Side-chain chemistry at an antibody interface with a T9SS sorting domain

A lysine on one strand of the target meets both chains of the antibody, at a site that also offers phenylalanine, valine and leucine side chains. The target is a T9SS type A sorting domain-containing protein from Lewinellaceae, possibly a single domain of it, and the binder is an Fv. Every structure and effect described here comes from computational prediction rather than measurement.

Target: MNVFPNPSDGRLNLVFPEGFEGGYLVRDLQGREIHKSGIISGSGPFEADLQELRSGVYFIQAVDEVTGKAYSAKFLIK

Starting design: VH: EVQLLESGGGLVQPGGSLRLSCAASGFTFSDYEMSWVRQAPGKGLEWVSAIDGSGGYAYYADSVKGRFTISRDNSKNTLYLQMNSLRAEDTAVYYCVKEPEYFLDSDDYGIESWGRGTTVTVSS VL: QSVLTQPPSVSEAPGQRVTIACSGSSSNSNIPMVSWYQQLPGKAPTLLIYYDDKRPSGVSDRFSGSKSGTSASLAISGLQSEDEADYYCAALPEDSLLRVFGGGTKVTVL

Backbone model:
Amino acid sequence: MNVFPNPSDGRLNLVFPEGFEGGYLVRDLQGREIHKSGIISGSGPFEADLQELRSGVYFIQAVDEVTGKAYSAKFLIK
Amino acid sequence: EVQLLESGGGLVQPGGSLRLSCAASGFTFSDYEMSWVRQAPGKGLEWVSAIDGSGGYAYYADSVKGRFTISRDNSKNTLYLQMNSLRAEDTAVYYCVKEPEYFLDSDDYGIESWGRGTTVTVSS
Amino acid sequence: QSVLTQPPSVSEAPGQRVTIACSGSSSNSNIPMVSWYQQLPGKAPTLLIYYDDKRPSGVSDRFSGSKSGTSASLAISGLQSEDEADYYCAALPEDSLLRVFGGGTKVTVL
């Protein structure tokens, strides 16, 4: 899973080179879920609009519902 | 079992260059962020640099920005640190670190792993 | 910038409990994603605690982590001579993708 731009203004792109089927979660530094996607399918790019979030470090987590493969990345919102 | 094997340390003069390598095995290398940590003799630990799994994004401590370049070759399962314009304060043991995967399900937390280190000495 | 403060040393008798504090230098900053490391003399650091309070497989339950707001703590119960080491905390600053270490704490068993 590739996440860009990083740092971001809150608009992110997610790309899964091997494909993906499922949803993703965005968590703050305390592990609190602050955003949850709907179901996405394919390789992307999938756009995430997180412009409501404060500047800071966040985590995006995705688990493929078909393969069970888990993805995690950290990113910075300016 | 995760194994991280650093190499390329040695003695170098101030202003010189070295390239550190870390051979990785026991995990899917391209799935994990990797980092370098250093420890100067008799001193504490310092995060030097990190790079994401794809190699698209790199991060640096202010003390090394513009002088050090982290990179990876995912086809060779190898992490690199190119160190240029070396200074006496860069003298340290350099550790290769596999970063954790954050916030995975219940019992599948990505656990970080450390190599044994390679020694860099910058001296006249 | 973010600095993690640890006491330079602590000491206690065998069998006792020690605690090592780790606190942020920034006012009102949380200390997120705290990890703790043991470094035996002449050895590489090893992970003791991650995500504030989780222990890796193979780490004794004598080691425990906790966090309260701007401060984190490592506790060592049943202190043994093999626990003599340097201990470091680390955390991810709110404004950086690169983690930072505390200054380290030397534990001495009396």
């Amino acid at each position: 899973m590739n996440v860009f731009p990083n740092p971001s203004d809150g608009r992110l792109n997610l790309v899964f080179p091997e494909g993906f089927e499922g949803g993703y979660l965005v968590r703050d530094l305390q592990g609190r879920e602050i955003h949850k996607s709907g179901i996405i399918s394919g390789s992307g790019p999938f756009e995430a609009d997180l412009q409501e979030l404060r500047s800071g470090v966040y985590f995006i987590q995705a688990v493929d519902e078909v393969t069970g493969k888990a993805y995690s990345a950290k990113f910075l919102i300016k | 079992e995760v194994q991280l094997l650093e190499s390329g340390g040695g003695l170098v003069q101030p202003g010189g260059s070295l390239r550190l390598s870390c051979a990785a095995s026991g995990f899917t290398f391209s799935d994990y962020e990797m980092s370098w940590v250093r420890q100067a003799p008799g001193k504490g630990l310092e995060w030097v640099s990190a790079i994401d799994g794809s190699g698209g994004y790199a991060y640096y401590a202010d003390s090394v920005k513009g002088r050090f370049t982290i990179s990876r070759d995912n086809s060779k399962n190898t992490l690199y640190l190119q160190m240029n314009s070396l200074r006496a304060e860069d003298t340290a043991v350099y550790y290769c670190v596999k970063e954790p995967e954050y916030f995975l399900d219940s019992d599948d937390y990505g656990i970080e792993s450390w190599g044994r280190g390679t020694t860099v000495t910058v001296s006249s | 910038q973010s600095v993690l403060t640890q006491p330079p040393s602590v000491s206690e008798a065998p069998g006792q409990r020690v605690t090592i504090a780790c606190s942020g230098s920034s006012s009102n900053s949380n200390i997120p994603m705290v990890s703790w490391y043991q470094q035996l003399p002449g050895k590489a650091p090893t992970l003791l605690i991650y995500y504030d309070d989780k222990r890796p497989s193979g780490v004794s339950d004598r080691f425990s982590g906790s966090k309260s707001g701007t401060s984190a703590s490592l506790a060592i119960s049943g202190l043994q001579s093999e626990d003599e080491a340097d201990y470091y905390c680390a955390a991810l600053p709110e404004d950086s993708l690169l983690r930072v270490f505390g200054g380290g704490t030397k534990v001495t068993v009396l």

Numbering is sequential along each chain, and heavy and light denote the binder. Each round edits the reference, the best design so far.

In round 1, heavy p.Tyr59Met with light p.Leu92Arg produces looser predicted binding than the reference. Heavy Met59 gains packing against target Lys74. Light Arg92, in CDR-L3, keeps the leucine's contacts with target Leu29, Phe59 and Lys74, but brings a positive charge near that lysine, a plausible source of repulsion.

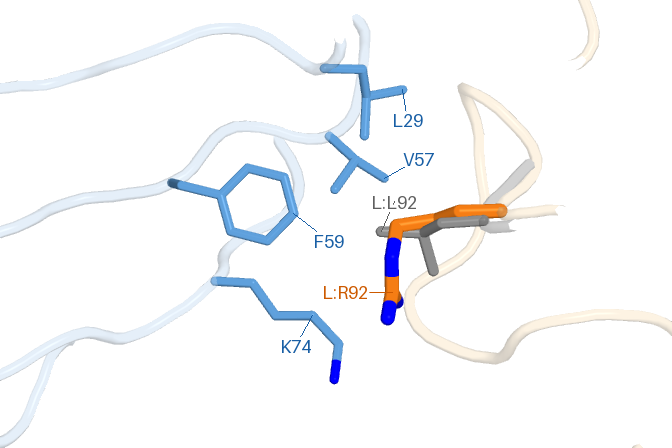
Light p.Leu92Arg near target Leu29, Phe59 and Lys74, with the old side chain gray, the new one orange and target residues blue. Here and below, any dashes link polar atoms that lie close in one sampled model; the description keeps to bonds found in a majority of the models.

Round 2 brings heavy p.Tyr57Ile/p.Phe103Leu and light p.Leu92Met, and predicted binding moves downward. Heavy Ile57 still touches target Asn6. In CDR-H3, the smaller Leu103 holds target Arg27 and Phe59 but loses Gly31, while light Met92 trades target Leu29 for Val57. Reduced coverage of the target's loop may be the cost.

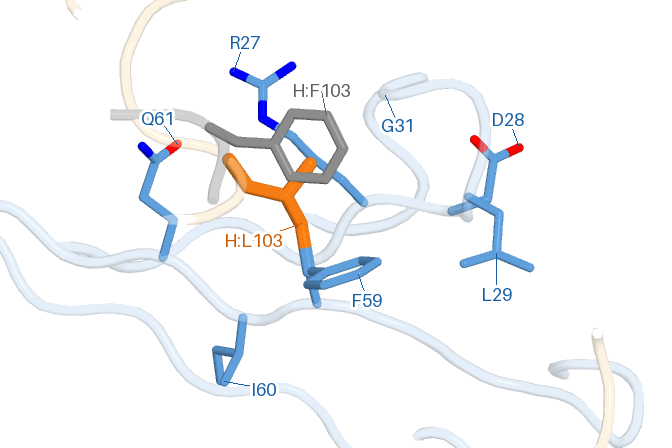
Heavy p.Phe103Leu beside target Arg27, Gly31, Phe59 and Gln61.

Given heavy p.Asp31Phe/p.Phe103Leu and light p.Leu92Ala in round 3, expected binding is greatly diminished. Heavy Phe31 replaces a salt bridge to target Lys69 with packing. Heavy Leu103 now only grazes target Gln61, and light Ala92 hardly reaches target Leu29. Shrinking both side chains probably strips cover from target Phe59.

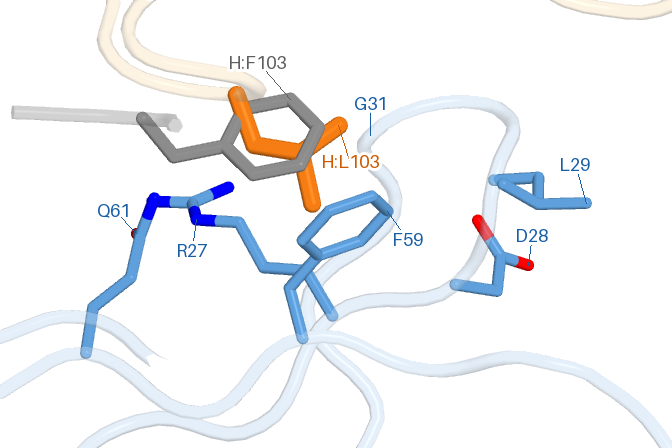
Heavy p.Phe103Leu with target Arg27, Phe59 and Gln61.

For round 4, the model suggests that heavy p.Glu33Val/p.Ser54Glu/p.Phe103Trp/p.Leu104Phe leaves affinity lower than before. Trp103 adds target Gln30, Phe104 spreads across target Gln61, Val63 and Tyr71, and Glu54 remains peripheral. Val33, however, forfeits the CDR-H1 salt bridge to target Lys74, a loss that may outweigh the added packing.

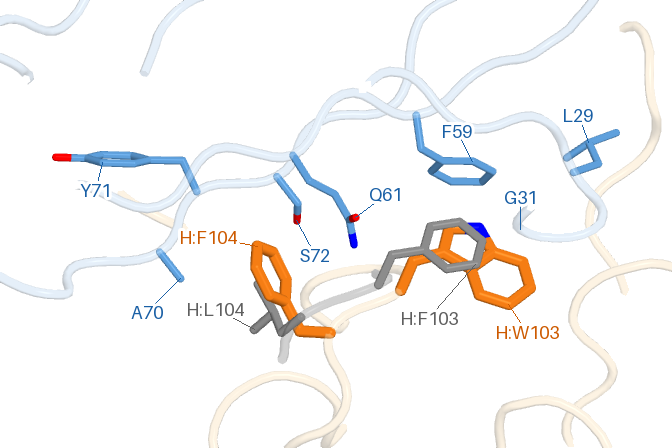
Heavy p.Phe103Trp/p.Leu104Phe among target Gly31, Phe59, Gln61 and Tyr71.

Round 5 tests heavy p.Glu33Gln/p.Glu101Tyr and light p.Leu97Val, and the prediction is weakened binding. Neutral heavy Gln33 merely rests against target Lys74, although heavy Glu99 takes up a salt bridge there and heavy Tyr101 hydrogen-bonds to the backbone of target Ala70. The shorter light Val97 loses target Val57 and Leu76, which may be what tips the balance.

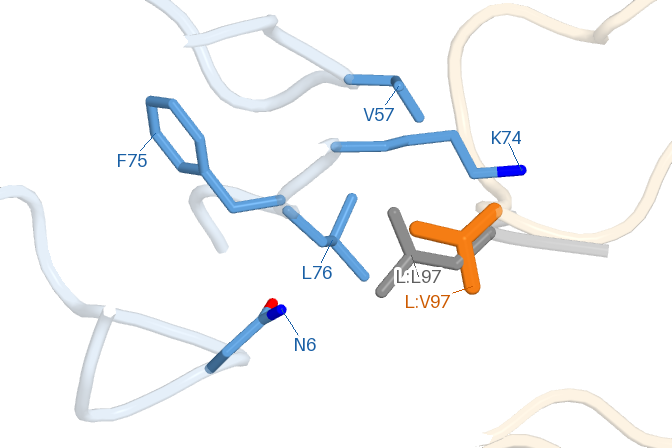
Light p.Leu97Val beside target Val57, Lys74, Phe75 and Leu76.

In round 6, light p.Pro32Leu/p.Ser96Met/p.Leu97Met produces looser modelled binding. Leu32 adds target Gln30, Met96 stays marginal, and Met97 reproduces the leucine's contacts. Light Leu92 slips off target Phe59, but the contacts otherwise offer little explanation.

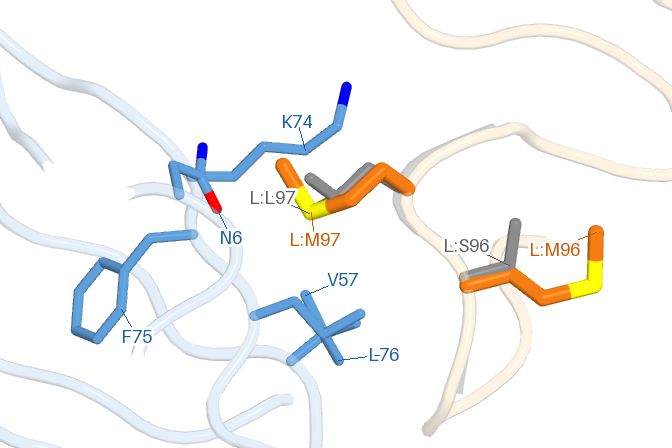
Light p.Ser96Met/p.Leu97Met near target Val57, Lys74 and Leu76.

With heavy p.Glu33Gln/p.Glu101His/p.Phe103Ser and light p.Met33Ile in round 7, the predicted direction is downward. Heavy Ser103 hydrogen-bonds to target Gln61 but gives up the ring's packing on Arg27, Gly31 and Phe59. The salt bridges from heavy positions 31 and 33 disappear, and light Ile33 makes no stable contact. Heavy His101, resting on target Ser72, apparently cannot compensate.

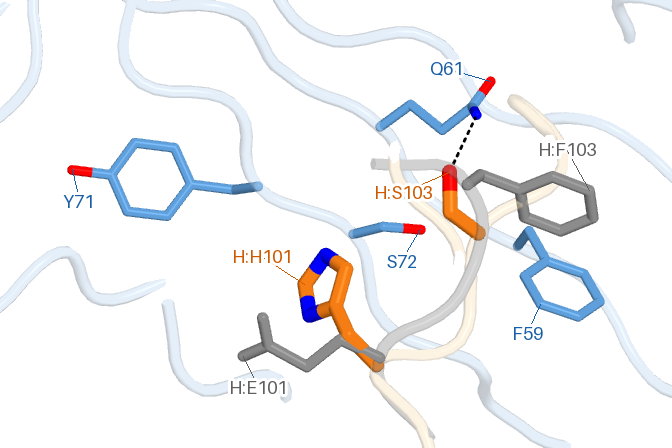
Heavy p.Glu101His/p.Phe103Ser near target Phe59, Gln61 and Ser72, with the old binder superposed on the new pose.

Given heavy p.Ser54Ala/p.Tyr102Arg in round 8, the model expects diminished binding. Position 54 stays marginal. Tyr102 lies on target Phe59 and bonds through its backbone to target Ser72, whereas Arg102 holds no lasting contact, and light Leu92 also leaves Phe59. A flexible cation seems a poor substitute for a ring here.

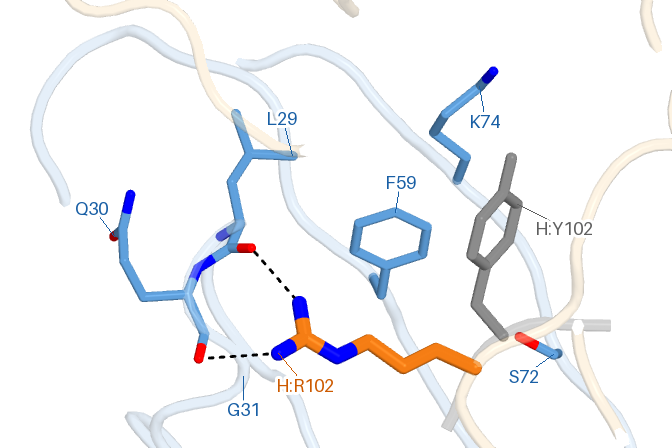
Heavy p.Tyr102Arg with target Phe59, Ser72 and Lys74.

In round 9, the model suggests that heavy p.Asp31Asn/p.Phe103Trp with light p.Leu92Gln leaves affinity higher than before. Heavy Trp103 keeps the phenylalanine's contacts and extends to target Gln30. Light Gln92 exchanges target Phe59 for Val57 and hydrogen-bonds to target Lys74, offering an acceptor where arginine offered like charge. Heavy Ser54 also gains a hydrogen bond to target Asn2. Together these appear to outweigh heavy Asn31 losing the salt bridge to target Lys69, and this design becomes the reference.

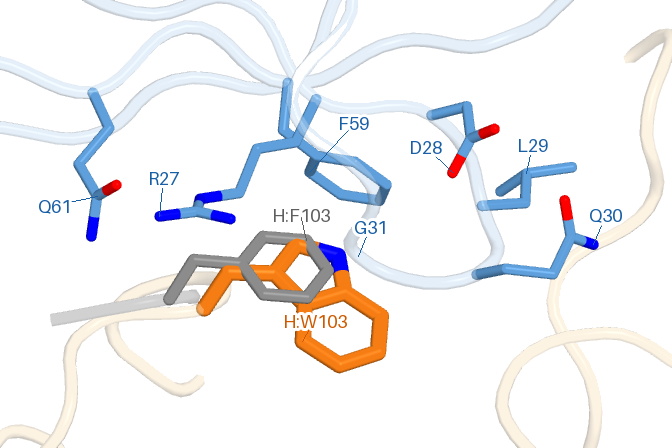
Heavy p.Phe103Trp against target Arg27, Gln30, Gly31 and Phe59.

Round 10 tests heavy p.Asn31Phe/p.Ser54Asp/p.Tyr57Gly and light p.Leu97Phe, and predicted binding is weakened. Heavy Phe31, heavy Asp54 and light Phe97 find new contacts at target Ala70, Met1 and Asn6, respectively. However, heavy Gly57 abandons the tyrosine's packing and hydrogen bond at target Asn6, and heavy Tyr102 leaves target Phe59. Either loss could contribute.

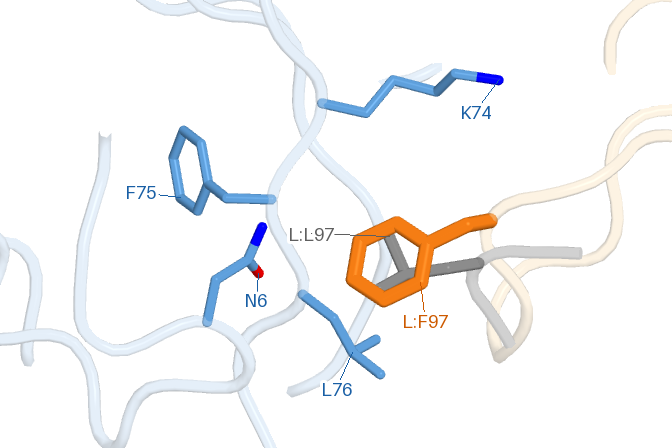
Light p.Leu97Phe beside target Asn6, Lys74, Phe75 and Leu76.

In round 11, heavy p.Tyr57Ser/p.Glu101Leu/p.Leu104Glu with light p.Pro32Asn produces tighter predicted binding. Heavy Leu101 settles on target Ala70 and Ser72, which glutamate only skims. Light Asn32, in CDR-L1, keeps target Leu29 and adds a hydrogen bond to Gln30. These gains seem to cover the contacts that heavy Ser57 and Glu104 surrender at target Asn6 and Gln61. All four edits enter the reference.

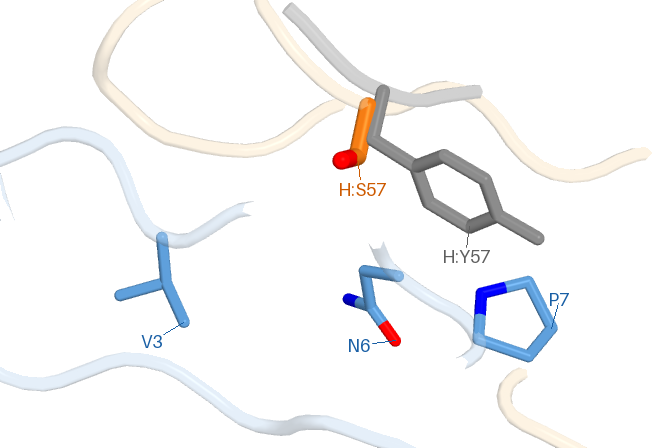
Heavy p.Tyr57Ser near target Val3, Asn6 and Pro7.

Round 12 pairs heavy p.Asn31Asp with light p.Asp95Asn, and predicted binding shows no clear shift. Heavy Asn31, by now hydrogen-bonded to the backbone of target Ala70, gives way to a salt bridge with target Lys69, perhaps an even exchange. Light position 95 stays at the rim, and the reference stands.

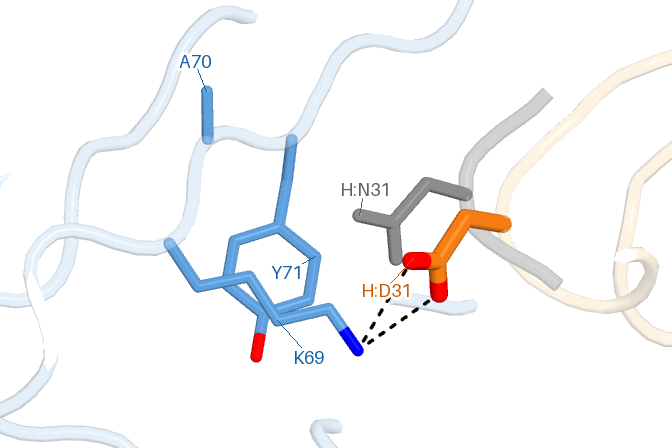
Heavy p.Asn31Asp beside target Lys69, Ala70 and Tyr71.

Given heavy p.Asp52Glu/p.Tyr102Asp and light p.Asp95Ser in round 13, expected binding is diminished. Heavy 52 and light 95 touch the target only lightly, before and after. Heavy Asp102 loses the tyrosine's packing on target Phe59, Ser72 and Lys74, along with its backbone hydrogen bonds. Alongside round 8, this suggests that neither charge replaces the ring.

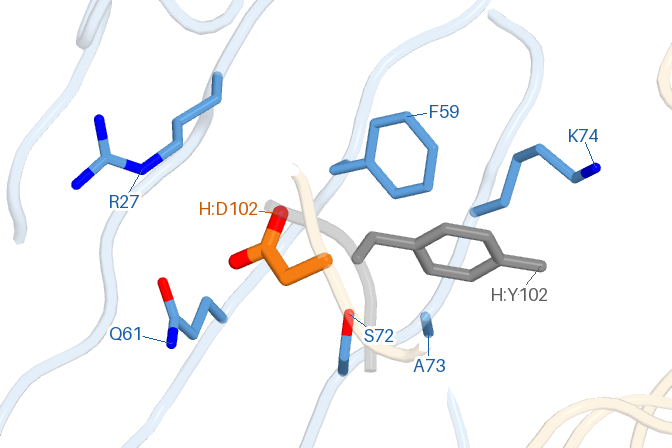
Heavy p.Tyr102Asp among target Phe59, Gln61, Ser72 and Lys74.

For round 14, the model suggests that heavy p.Asn31Asp/p.Ser57Tyr/p.Trp103Phe leaves affinity about where it was. Asp31 again pairs with target Lys69. Tyr57 recovers target Asn6 and reaches Pro7, while Phe103 relinquishes target Leu29 and Gln30. Gain and loss may cancel, and the reference is retained.

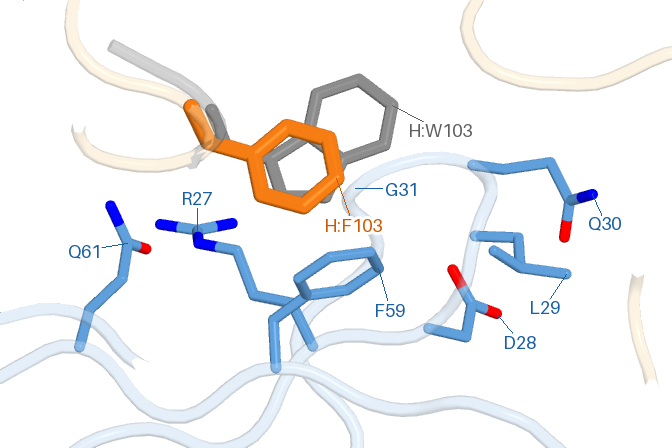
Heavy p.Trp103Phe near target Arg27, Leu29, Gln30 and Phe59.

Round 15 tests heavy p.Asp52Asn with light p.Pro93Gly, and the prediction is weakened binding. Both original residues only brush the target, heavy 52 at Asn2 and Val3 and light 93 at Leu29 and Val57, so contacts explain little. Glycine may loosen a CDR-L3 shape that proline supports.

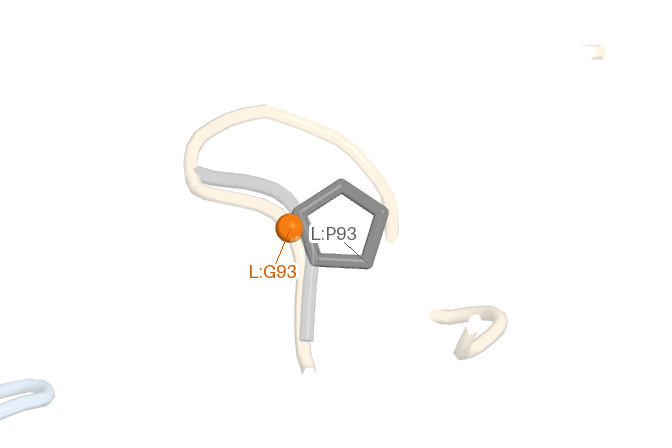
Light p.Pro93Gly, with no target residue close enough to be drawn.

In round 16, heavy p.Ser57Tyr/p.Glu104Leu produces tighter predicted binding. Tyr57, in CDR-H2, hydrogen-bonds to the backbone of target Asn6 and lies against Asn6 and Pro7. Leu104 meets target Gln61, where glutamate has no stable partner. Both reversions are kept, which implies that the gain in round 11 comes from heavy Leu101, light Asn32 or both.

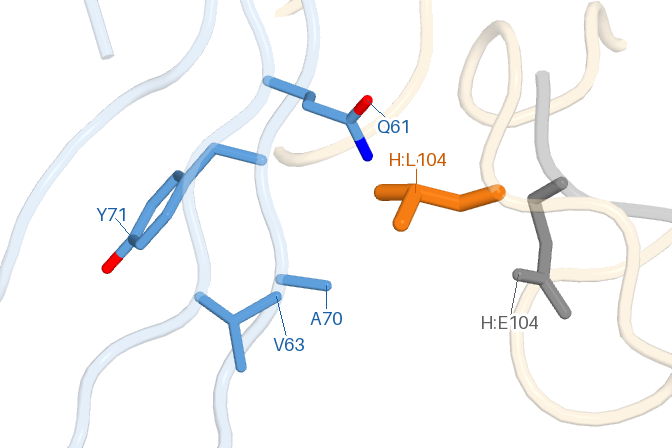
Heavy p.Glu104Leu near target Gln61, Val63, Ala70 and Tyr71.

This design is the best overall, with a confidently modelled interface and far stronger predicted binding than the start. It carries heavy p.Asp31Asn/p.Glu101Leu/p.Phe103Trp and light p.Pro32Asn/p.Leu92Gln.

Final design: VH: EVQLLESGGGLVQPGGSLRLSCAASGFTFSNYEMSWVRQAPGKGLEWVSAIDGSGGYAYYADSVKGRFTISRDNSKNTLYLQMNSLRAEDTAVYYCVKEPLYWLDSDDYGIESWGRGTTVTVSS VL: QSVLTQPPSVSEAPGQRVTIACSGSSSNSNINMVSWYQQLPGKAPTLLIYYDDKRPSGVSDRFSGSKSGTSASLAISGLQSEDEADYYCAAQPEDSLLRVFGGGTKVTVL

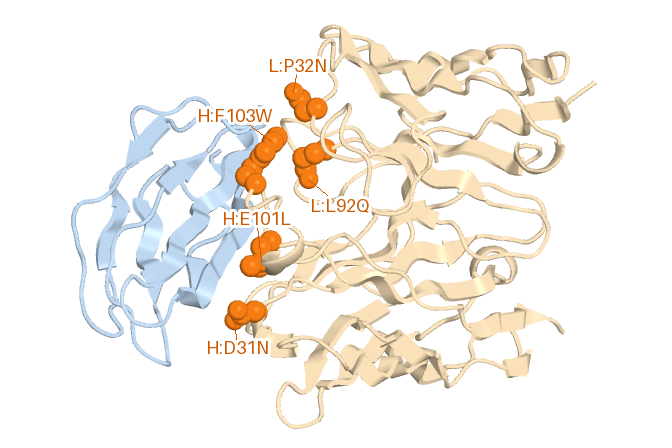
The final complex, with the target pale blue, the binder pale orange and side chains that differ from the start as orange spheres.

Because every round combines edits, preferences at single positions remain inferences. The predictions favor aromatic cover for target Phe59 and the neighbouring loop, from tyrosine at heavy 102 and tryptophan at heavy 103. Around target Lys74 they favor glutamate at heavy 33, a neutral acceptor such as glutamine at light 92, and leucine at light 97, which also reaches target Phe75 and Leu76. The edges of the site suit tyrosine at heavy 57 against target Asn6, leucines at heavy 101 and 104 against target Ala70 and Gln61, and asparagine at light 32 beside target Gln30. Heavy 31 appears to accept asparagine or aspartate. The predictions argue against charge at heavy 102, small side chains at heavy 103, glycine at light 93, and either adding a cation or removing the glutamate beside target Lys74.